The target was a helix-turn-helix domain-containing protein from Eubacteriales.

Target sequence: MIWGDAMYLRLRDLREDKDKSQSEMAVLLGCSQQAYSRYENGKAQMTYEAMDLLATYYGVSVDYLLGRTDEPAPYPKSRRK

Starting antibody Fv, numbered sequentially along its heavy (H:) and light (L:) chains: VH: QVQLVQSGAEVKKPGSSVKVSCKASGGSSSNGTISWVRQAPGQGLEWMGWIFLLDLEPNYAQKFQGRVIITADESSNTAYMELNSLKSEDTAVYYCAKVIALINIDDDLDITAALDIWGQGTMVTVSS VL: DIVLTQTPLSLPVSLGDQASISCRSSQSLLSSNGKTYLHWYLQKPGQSPKLLIYKVSNRASGVPDRFSGSGSGTDFTLKISRVEAEDLGVYFCSQVNLELPLTFGAGTKLELK

The predicted pose of the binder on its target:
Amino acid sequence: MIWGDAMYLRLRDLREDKDKSQSEMAVLLGCSQQAYSRYENGKAQMTYEAMDLLATYYGVSVDYLLGRTDEPAPYPKSRRK
Amino acid sequence: QVQLVQSGAEVKKPGSSVKVSCKASGGSSSNGTISWVRQAPGQGLEWMGWIFLLDLEPNYAQKFQGRVIITADESSNTAYMELNSLKSEDTAVYYCAKVIALINIDDDLDITAALDIWGQGTMVTVSS
Amino acid sequence: DIVLTQTPLSLPVSLGDQASISCRSSQSLLSSNGKTYLHWYLQKPGQSPKLLIYKVSNRASGVPDRFSGSGSGTDFTLKISRVEAEDLGVYFCSQVNLELPLTFGAGTKLELK
């Protein structure tokens, strides 16, 4: 068992549900298609900024995106001054 | 509202270099892609290259490979295009443009790869 | 590189005329994902280009419905149902194959007779 293989990423399922290609998602993140493929397949660490953008785009919580919950609804937004 | 503001006009001699800046303001993010496009007087648009802002990876049009350097500085939200070994035919207006990945269509967000936000342009004149 | 050929290069019109501009691609613009990233820009005199139509037929925000785009494969058309003074300028088609370089057509100048 490789360290980091325990997390389940929902990226492929979410992308396919929206009928988007990896190349389109790469445009969204501002990276190459090859870099996006590595993120989606768990072969590279994703920055918190990329994770936040994907969660926002899909309208889900980061916990759902990481596979920590089956509840997709995001939590209430934080309050800021 | 996102805006791209470019550095001012430049007059250069053949054989020298120019570096044009493009600063993003008004809700900019560290993600996305900046393209550089030039337009010689009375001519059409010519794509020079782009830079992926997530990993700062540039990609160049073959015509400019070896002469152009595209970079970005996340801390200042500024992209740069440097063109080396200038010739008179490099006289043009140089634009930066941001790819807007998302356009809202009928309650869905679409990824277009279109150049939706353009800078005002920077005139670069190369003369003896 | 994909070559985009626009016709006509100059289109003289009277206000109120219908206008039609063609963009032909040297190869099919149908991407492997089933979508076509063919866009139209308008550059008014002294201004930067502005996005007009994206992905063949979708109007950008604020673009009046007198503008329409159509086409598939290698042949694309921009139509203006009734030309107004604010529509004058140079129209460019562009393509992006999400994995290959962006290219532009040479432009079509829409101008008064």
């Amino acid at each position: 068992m490789i360290w980091g293989d325990a997390m389940y990423l929902r990226l492929r399922d979410l992308r396919e549900d929206k009928d988007k290609s990896q190349s389109e998602m790469a445009v969204l993140l501002g990276c190459s298609q090859q870099a996006y493929s590595r993120y989606e397949n768990g072969k590279a660490q994703m920055t918190y900024e990329a994770m936040d953008l994907l969660a926002t785009y899909y309208g889900v919580s980061v916990d759902y995106l990481l596979g920590r919950t089956d509840e997709p609804a995001p939590y209430p937004k934080s309050r800021r001054k | 509202q996102v805006q791209l503001v470019q550095s001012g006009a430049e007059v250069k001699k053949p054989g020298s270099s120019v570096k044009v800046s493009c600063k993003a303001s008004g809700g900019s993010s560290s993600n996305g892609t900046i393209s550089w496009v030039r337009q010689a007087p009375g001519q059409g648009l010519e794509w020079m290259g782009w830079i992926f802002l997530l990993d700062l990876e540039p990609n160049y049009a073959q015509k400019f490979q070896g002469r152009v350097i595209i970079t970005a500085d996340e801390s200042s939200n500024t992209a740069y295009m440097e063109l080396n070994s200038l010739k008179s035919e490099d006289t043009a207006v140089y634009y930066c443009a941001k790819v807007i990945a998302l356009i809202n269509i009928d309650d869905d967000l679409d990824i277009t790869a279109a150049l939706d936000i353009w800078g005002q342009g920077t005139m670069v004149t190369v003369s003896s | 590189d994909i070559v985009l050929t626009q016709t006509p290069l100059s289109l003289p019109v009277s206000l109120g005329d219908q206008a039609s501009i063609s963009c032909r691609s040297s190869q099919s613009l149908l991407s492997s994902n089933g979508k076509t990233y063919l866009h139209w820009y308008l550059q008014k005199p002294g201004q930067s280009p502005k996005l007009l139509i994206y992905k063949v037929s979708n109007r950008a925000s604020g673009v009046p419905d007198r503008f329409s785009g159509s086409g598939s494969g290698t042949d694309f058309t921009l139509k203006i149902s009734r030309v107004e003074a604010e529509d004058l300028g140079v129209y460019f088609c562009s393509q992006v194959n999400l994995e290959l370089p962006l290219t532009f057509g040479a432009g079509t100048k829409l101008e008064l007779k």

Every structure and binding verdict here came from computation, and none from experiment.

## Round 1: H:G32F

H:Gly32, in CDR-H1, only grazed the target's Leu29 and Gly30. With H:G32F present, the binder's hold was predicted to loosen greatly, and the starting design remained the incumbent. The variant could not be placed on the target with confidence, perhaps because a phenyl ring needs room where the loop approaches so closely.

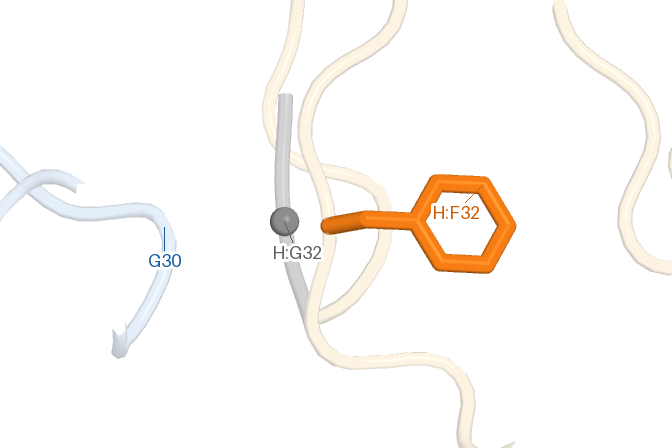
H:G32F laid onto the earlier pose near target Gly30, with the old residue gray, the new one orange and the target blue. Only one of the repeated predictions is pictured each time, with dashes for its possible hydrogen bonds; only those that persist from model to model count as bonds in the text.

## Round 2: H:A113P

H:Ala113, in CDR-H3, rested against target Val27. The H:A113P mutant showed enhanced predicted binding and became the incumbent. Proline kept the Val27 contact and H:Ile111 gained target Leu28, although L:Leu98 drew back from target Ser23 and Glu24. Proline restricts the backbone, so it may have steadied the loop against this helix.

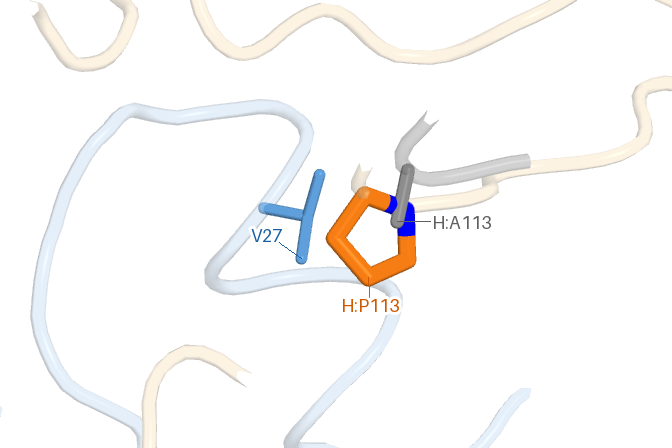
H:A113P beside target Val27.

## Round 3: L:N33Y

L:Asn33, in CDR-L1, hydrogen-bonded to target Ser21. The L:N33Y variant was predicted to be far less able to bind, and was dropped. The tyrosine hydrogen-bonded to target Arg15 and lay across Asp19, Lys20 and Ser21, while H:Asp55 met target Cys31. However, L:Lys35 lost its salt bridge to target Glu24. Accommodating the ring may have cost more than its new contacts repaid.

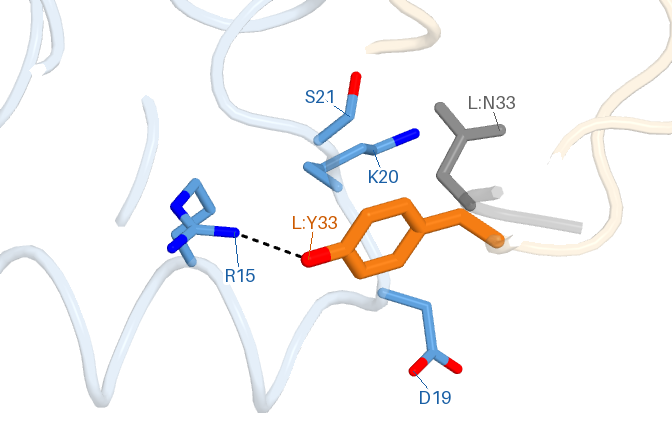
L:N33Y with target Arg15, Asp19, Lys20 and Ser21, the old binder laid onto the new pose.

## Round 4: H:F52L + H:L54R + H:I111P + L:L98I

In CDR-H2, H:Phe52 covered target Gly30, Cys31 and Ser32, while H:Leu54 touched Leu29, Cys31 and Tyr39 and shared a backbone hydrogen bond with Gly30. H:Ile111 contacted target Glu24, Val27, Leu28 and Tyr57, and L:Leu98, in CDR-L3, brushed Val27. Where all four mutations were made, predicted affinity fell sharply, and the incumbent stayed.

No reliable pose emerged. Arginine in a largely nonpolar site and proline in place of a well-packed isoleucine were both plausible culprits, but neither was tested alone.

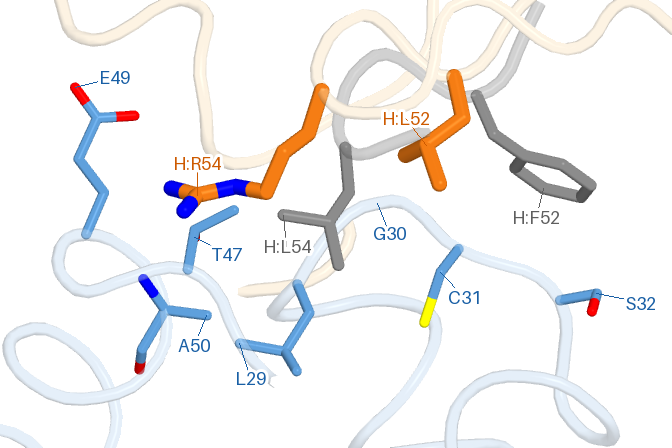
H:L54R and H:F52L laid onto the earlier pose, with target residues including Leu29, Gly30, Cys31 and Ser32.

## Round 5: H:N31I + H:F52Y + H:D108N + H:L109F

H:Asn31, in CDR-H1, lightly touched target Leu28, Leu29 and Leu53, and H:Phe52 lay over Gly30 to Ser32. In CDR-H3, H:Asp108 skimmed target Lys20, while H:Leu109 leaned on Tyr57 and hydrogen-bonded to Lys20 through its backbone. The combination was predicted to be a better binder, and all four mutations were carried forward.

H:Ile31 settled against target Glu49, Ala50 and Leu53, and H:Tyr52 kept the old ring's contacts. H:Asn108 hydrogen-bonded to the backbone of target Lys18 and, through its own backbone, to Lys20. H:Phe109 lay against target Lys18 and Tyr57, with a backbone hydrogen bond to the latter. Elsewhere, H:Ser30 gained a backbone hydrogen bond to target Glu49 and H:Ile103 reached Tyr57, while the bonds from H:Leu54 to Gly30 and L:Asn33 to Ser21 disappeared. Fuller nonpolar packing around Leu53 and Tyr57 probably helped, though this round alone could not apportion the credit.

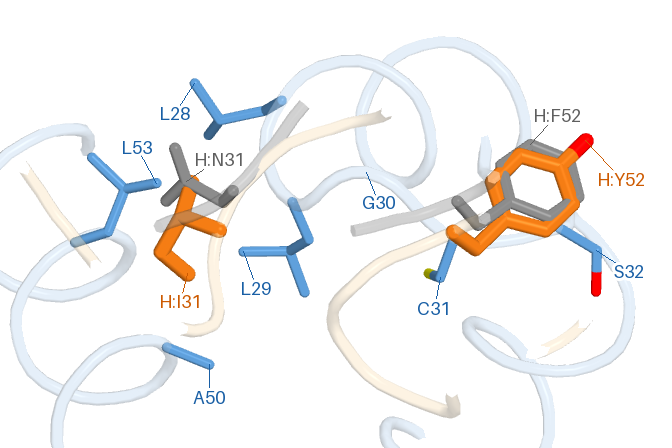
H:F52Y and H:N31I with target Leu28 to Ser32, Ala50 and Leu53.

## Round 6: H:I103D + H:N108S + H:P113M + L:N33A

In CDR-H3, H:Ile103 contacted target Leu28 and Tyr57, H:Asn108 hydrogen-bonded to Lys18 and Lys20, and H:Pro113 sat on Val27. L:Asn33 now only grazed target Glu24. Altering all four greatly loosened the modelled grip, and none was kept.

H:Met113 touched target Glu24 and Val27, but the other three new residues found no stable partner, and H:Ile111 lost Val27. New CDR-H2 contacts at target Gly30 and Cys31 did not compensate. A carboxylate facing a hydrophobic patch, lost hydrogen bonds and a freer loop could each have contributed.

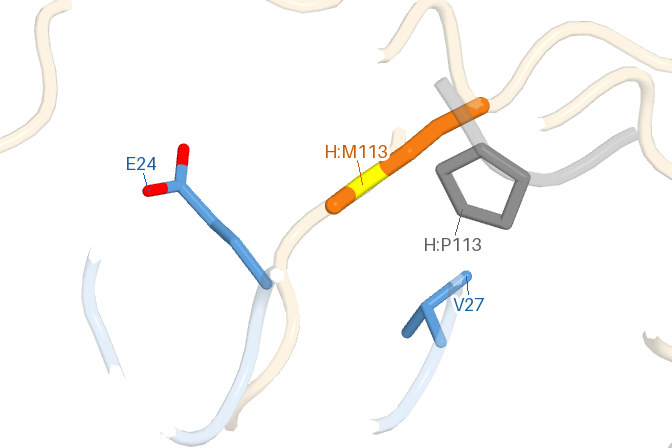
H:P113M beside target Glu24 and Val27.

## Round 7: H:I111L

H:Ile111 lay against target Glu24, Val27 and Tyr57. With H:I111L in place, the hold was expected to weaken greatly, so isoleucine stayed. Leucine contacted Glu24 and Leu28 instead, H:Ile103 lost Tyr57, and H:Asn108 lost its hydrogen bonds to target Lys18 and Lys20. The two isomers differ only in branching, which suggested that isoleucine's shape helped seat the rest of CDR-H3.

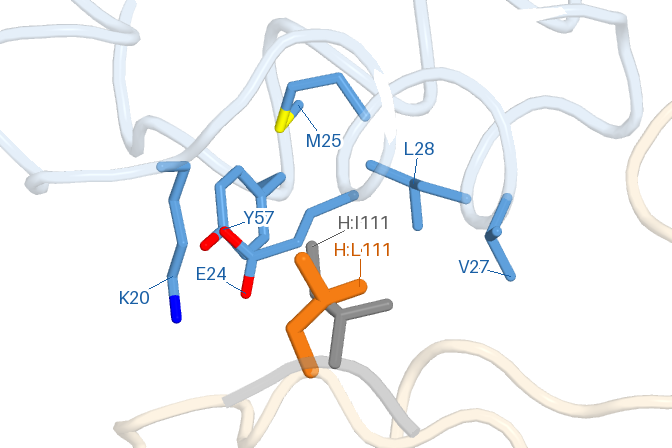
H:I111L among target Lys20, Glu24, Met25, Val27, Leu28 and Tyr57.

## Round 8: L:N33Y

This mutation returned in an incumbent where L:Asn33 had no bond to target Ser21 and merely brushed Glu24. The mutant's predicted binding was roughly preserved, and the incumbent stood. Tyrosine rested on Glu24 without disturbing other contacts. The contrast with round 3 suggested that the ring's cost depended on the surrounding interface.

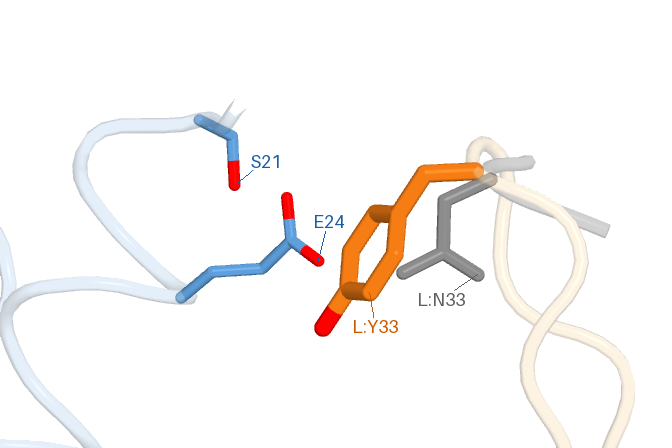
L:N33Y near target Ser21 and Glu24.

## Round 9: L:L98I

L:Leu98 made only glancing contact with target Val27. The L:L98I variant was predicted to be about as able to bind as the incumbent, and was not adopted. Isoleucine packed against target Ser23 and Val27, so this site apparently accepted either branching pattern, unlike H:Ile111.

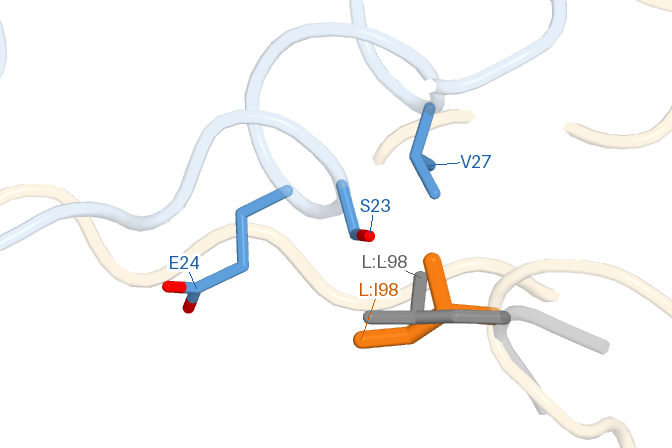
L:L98I with target Ser23, Glu24 and Val27.

## Round 10: H:L53Y

H:Leu53, in CDR-H2, scarcely reached target Gly30. Where H:L53Y was made, computed affinity dropped steeply, and leucine was retained. The variant had no trustworthy pose, which so slight a contact did not explain. The larger ring may have disturbed the loop that presents H:Tyr52 and H:Leu54.

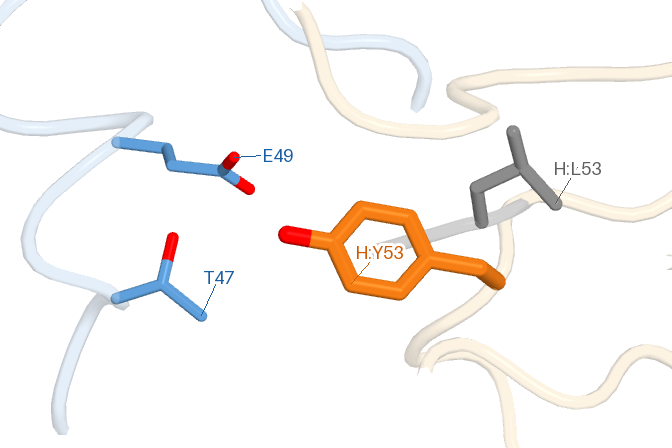
H:L53Y laid onto the earlier pose, with target Thr47 and Glu49.

## Round 11: H:S28V + H:G32M + H:L54G + L:L98I

In CDR-H1, H:Ser28 grazed target Glu49, and H:Gly32 now shared a backbone hydrogen bond with Leu29. H:Leu54 nestled among target Leu29, Cys31, Tyr39 and Thr47, and L:Leu98 brushed Val27. The prediction was for a far worse binder, and the set was discarded.

The complex could not be modelled confidently. Since L:L98I alone had been neutral, suspicion fell on the heavy chain, particularly the bulk added at H:Gly32 and the packing removed at H:Leu54.

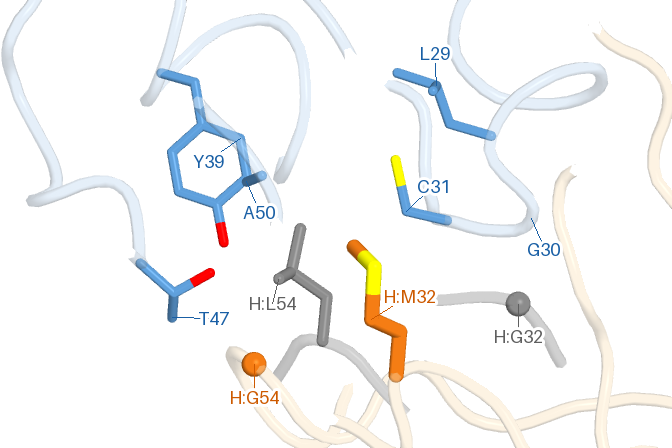
H:L54G and H:G32M with target Leu29, Gly30, Cys31, Tyr39, Thr47 and Ala50.

## Round 12: H:A101S

H:Ala101, in CDR-H3, sat against target Leu28. Changing it to serine greatly loosened the predicted grip, so alanine stayed. No dependable pose was found. Serine adds only a hydroxyl, but burying one against leucine without a hydrogen-bond partner would probably be costly.

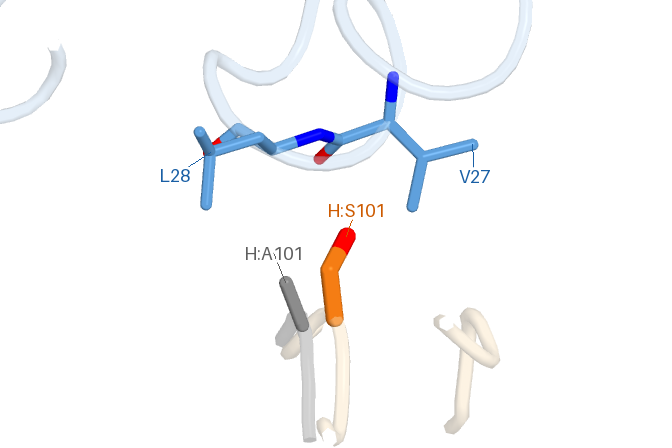
H:A101S laid onto the earlier pose beside target Val27 and Leu28.

## Round 13: H:G32K

H:Gly32 was hydrogen-bonded to target Leu29, backbone to backbone. With H:G32K present, the hold was predicted to slacken greatly, and the incumbent was unchanged. Like phenylalanine in round 1, lysine left the pose uncertain. Such different side chains faring alike pointed to limited space, or to a backbone conformation that suits glycine.

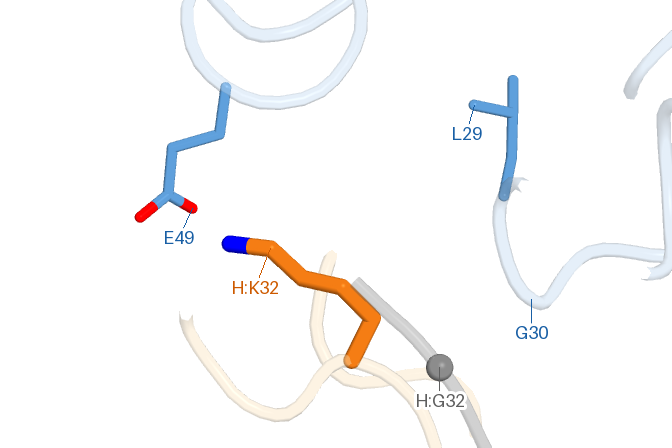
H:G32K laid onto the earlier pose near target Leu29, Gly30 and Glu49.

## Round 14: H:I31A

H:Ile31 packed against target Glu49, Ala50 and Leu53. The H:I31A mutant showed diminished predicted binding and was set aside. Alanine only skimmed target Leu28, Leu29 and Leu53, its methyl group presumably too short to cover the same helical surface.

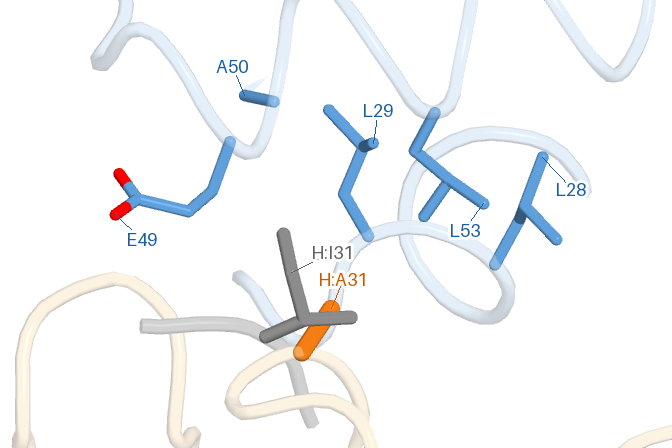
H:I31A with target Leu28, Leu29, Glu49, Ala50 and Leu53.

## Round 15: H:I31N

H:I31N returned the same isoleucine, with its contacts to target Glu49, Ala50 and Leu53, to the starting asparagine. The variant was expected to be far less able to bind, and isoleucine stayed. Asparagine kept only Leu53, H:Ser30 lost its backbone hydrogen bond to Glu49, and H:Phe109 left target Lys18. This reversion isolated one round 5 mutation and showed that the incumbent relied on it. Asparagine cost more than alanine, suggesting that polarity hurt here more than small size did.

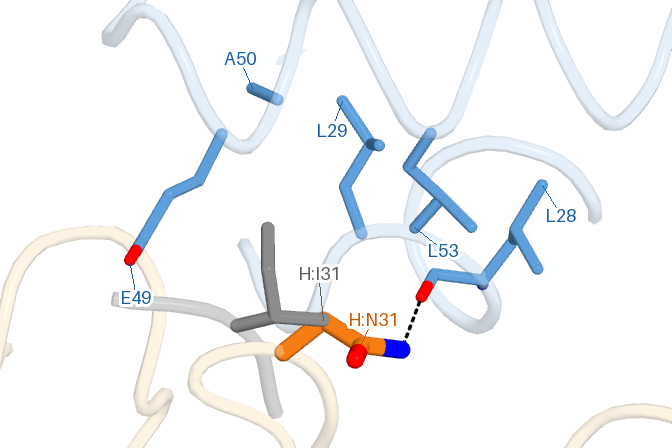
H:I31N with target Leu28, Leu29, Glu49, Ala50 and Leu53.

## Round 16: L:L100P

L:Leu100, in CDR-L3, had no consistent contact with the target. Where L:L100P was made, predicted affinity climbed, and the variant became the incumbent. Proline made no lasting contact either, so the contacts did not explain the gain. An indirect effect on loop shape or chain pairing was possible.

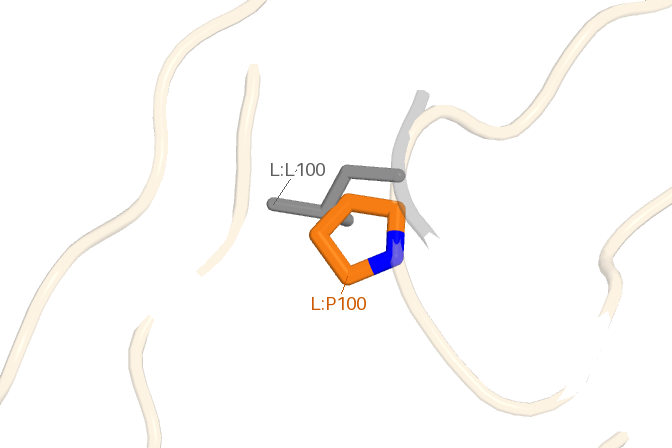
L:L100P, with no target residue near enough to be drawn.

## Round 17: H:G32R

H:Gly32 still made its backbone hydrogen bond with target Leu29. H:G32R was computed to be a worse binder and was not kept. Arginine lay against Leu29 and formed a salt bridge with target Glu49, while L:Asn33 and L:Glu99 gained hydrogen bonds to target Glu24 and Ser23, respectively. However, the backbone bond to Leu29 went, as did the hydrogen bonds from H:Ser28 and H:Ser30 to Glu49 and the packing of H:Ile31 on it. The salt bridge may have softened the penalty seen with phenylalanine and lysine, but a long side chain still seemed to displace its neighbours.

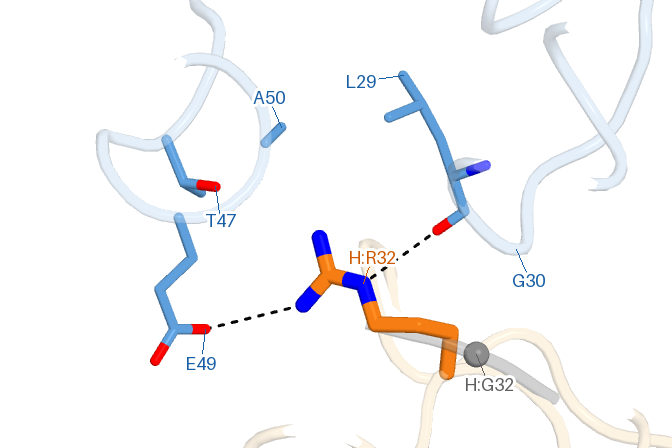
H:G32R with target Leu29, Gly30, Thr47, Glu49 and Ala50.

## The best design

The round 16 incumbent was the overall best, and was predicted to bind far better than the start, with a confidently modelled interface. It carried H:N31I + H:F52Y + H:D108N + H:L109F + H:A113P + L:L100P.

Final sequence: VH: QVQLVQSGAEVKKPGSSVKVSCKASGGSSSIGTISWVRQAPGQGLEWMGWIYLLDLEPNYAQKFQGRVIITADESSNTAYMELNSLKSEDTAVYYCAKVIALINIDDNFDITPALDIWGQGTMVTVSS VL: DIVLTQTPLSLPVSLGDQASISCRSSQSLLSSNGKTYLHWYLQKPGQSPKLLIYKVSNRASGVPDRFSGSGSGTDFTLKISRVEAEDLGVYFCSQVNLEPPLTFGAGTKLELK

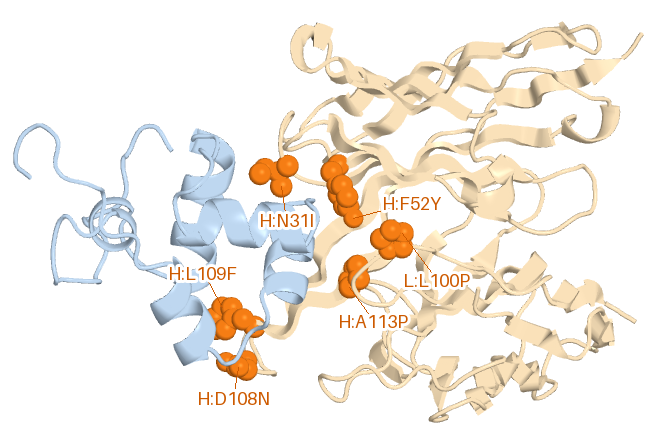
The final complex, with the target pale blue, the binder pale orange and the side chains that differ from the start as orange spheres.

## What this target wants

The predictions favored a closely fitted, largely nonpolar interface carried by the heavy chain. Against target Val27, Leu28 and Tyr57, they preferred a small nonpolar H:Ala101, a beta-branched H:Ile111 and a rigid H:Pro113. Hydrophobic H:Ile103, aromatic H:Phe109 and hydrogen-bonding H:Asn108 extended that surface across Tyr57 to Lys18 and Lys20, though none was tested alone.

In CDR-H1, they favored a sizeable hydrophobic H:Ile31 against target Ala50 and Leu53, with H:Gly32 meeting the backbone of Leu29 and the serines H:Ser28 and H:Ser30 hydrogen-bonding to Glu49. In CDR-H2, the best design kept aromatic H:Tyr52 over target Gly30 to Ser32 and aliphatic H:Leu54 against Leu29, Cys31 and Tyr39, both positions having been varied only in combinations. In the light chain, L:Pro100 was favored without a steady contact of its own, and L:Leu98 tolerated isoleucine.

The predictions argued against bulk at H:Gly32, tyrosine at H:Leu53, polar groups at H:Ile31 or H:Ala101, and even a change of branching at H:Ile111. They also gave no reward to new hydrogen bonds or salt bridges at L:Asn33 and H:Gly32 that came at the expense of contacts already in place.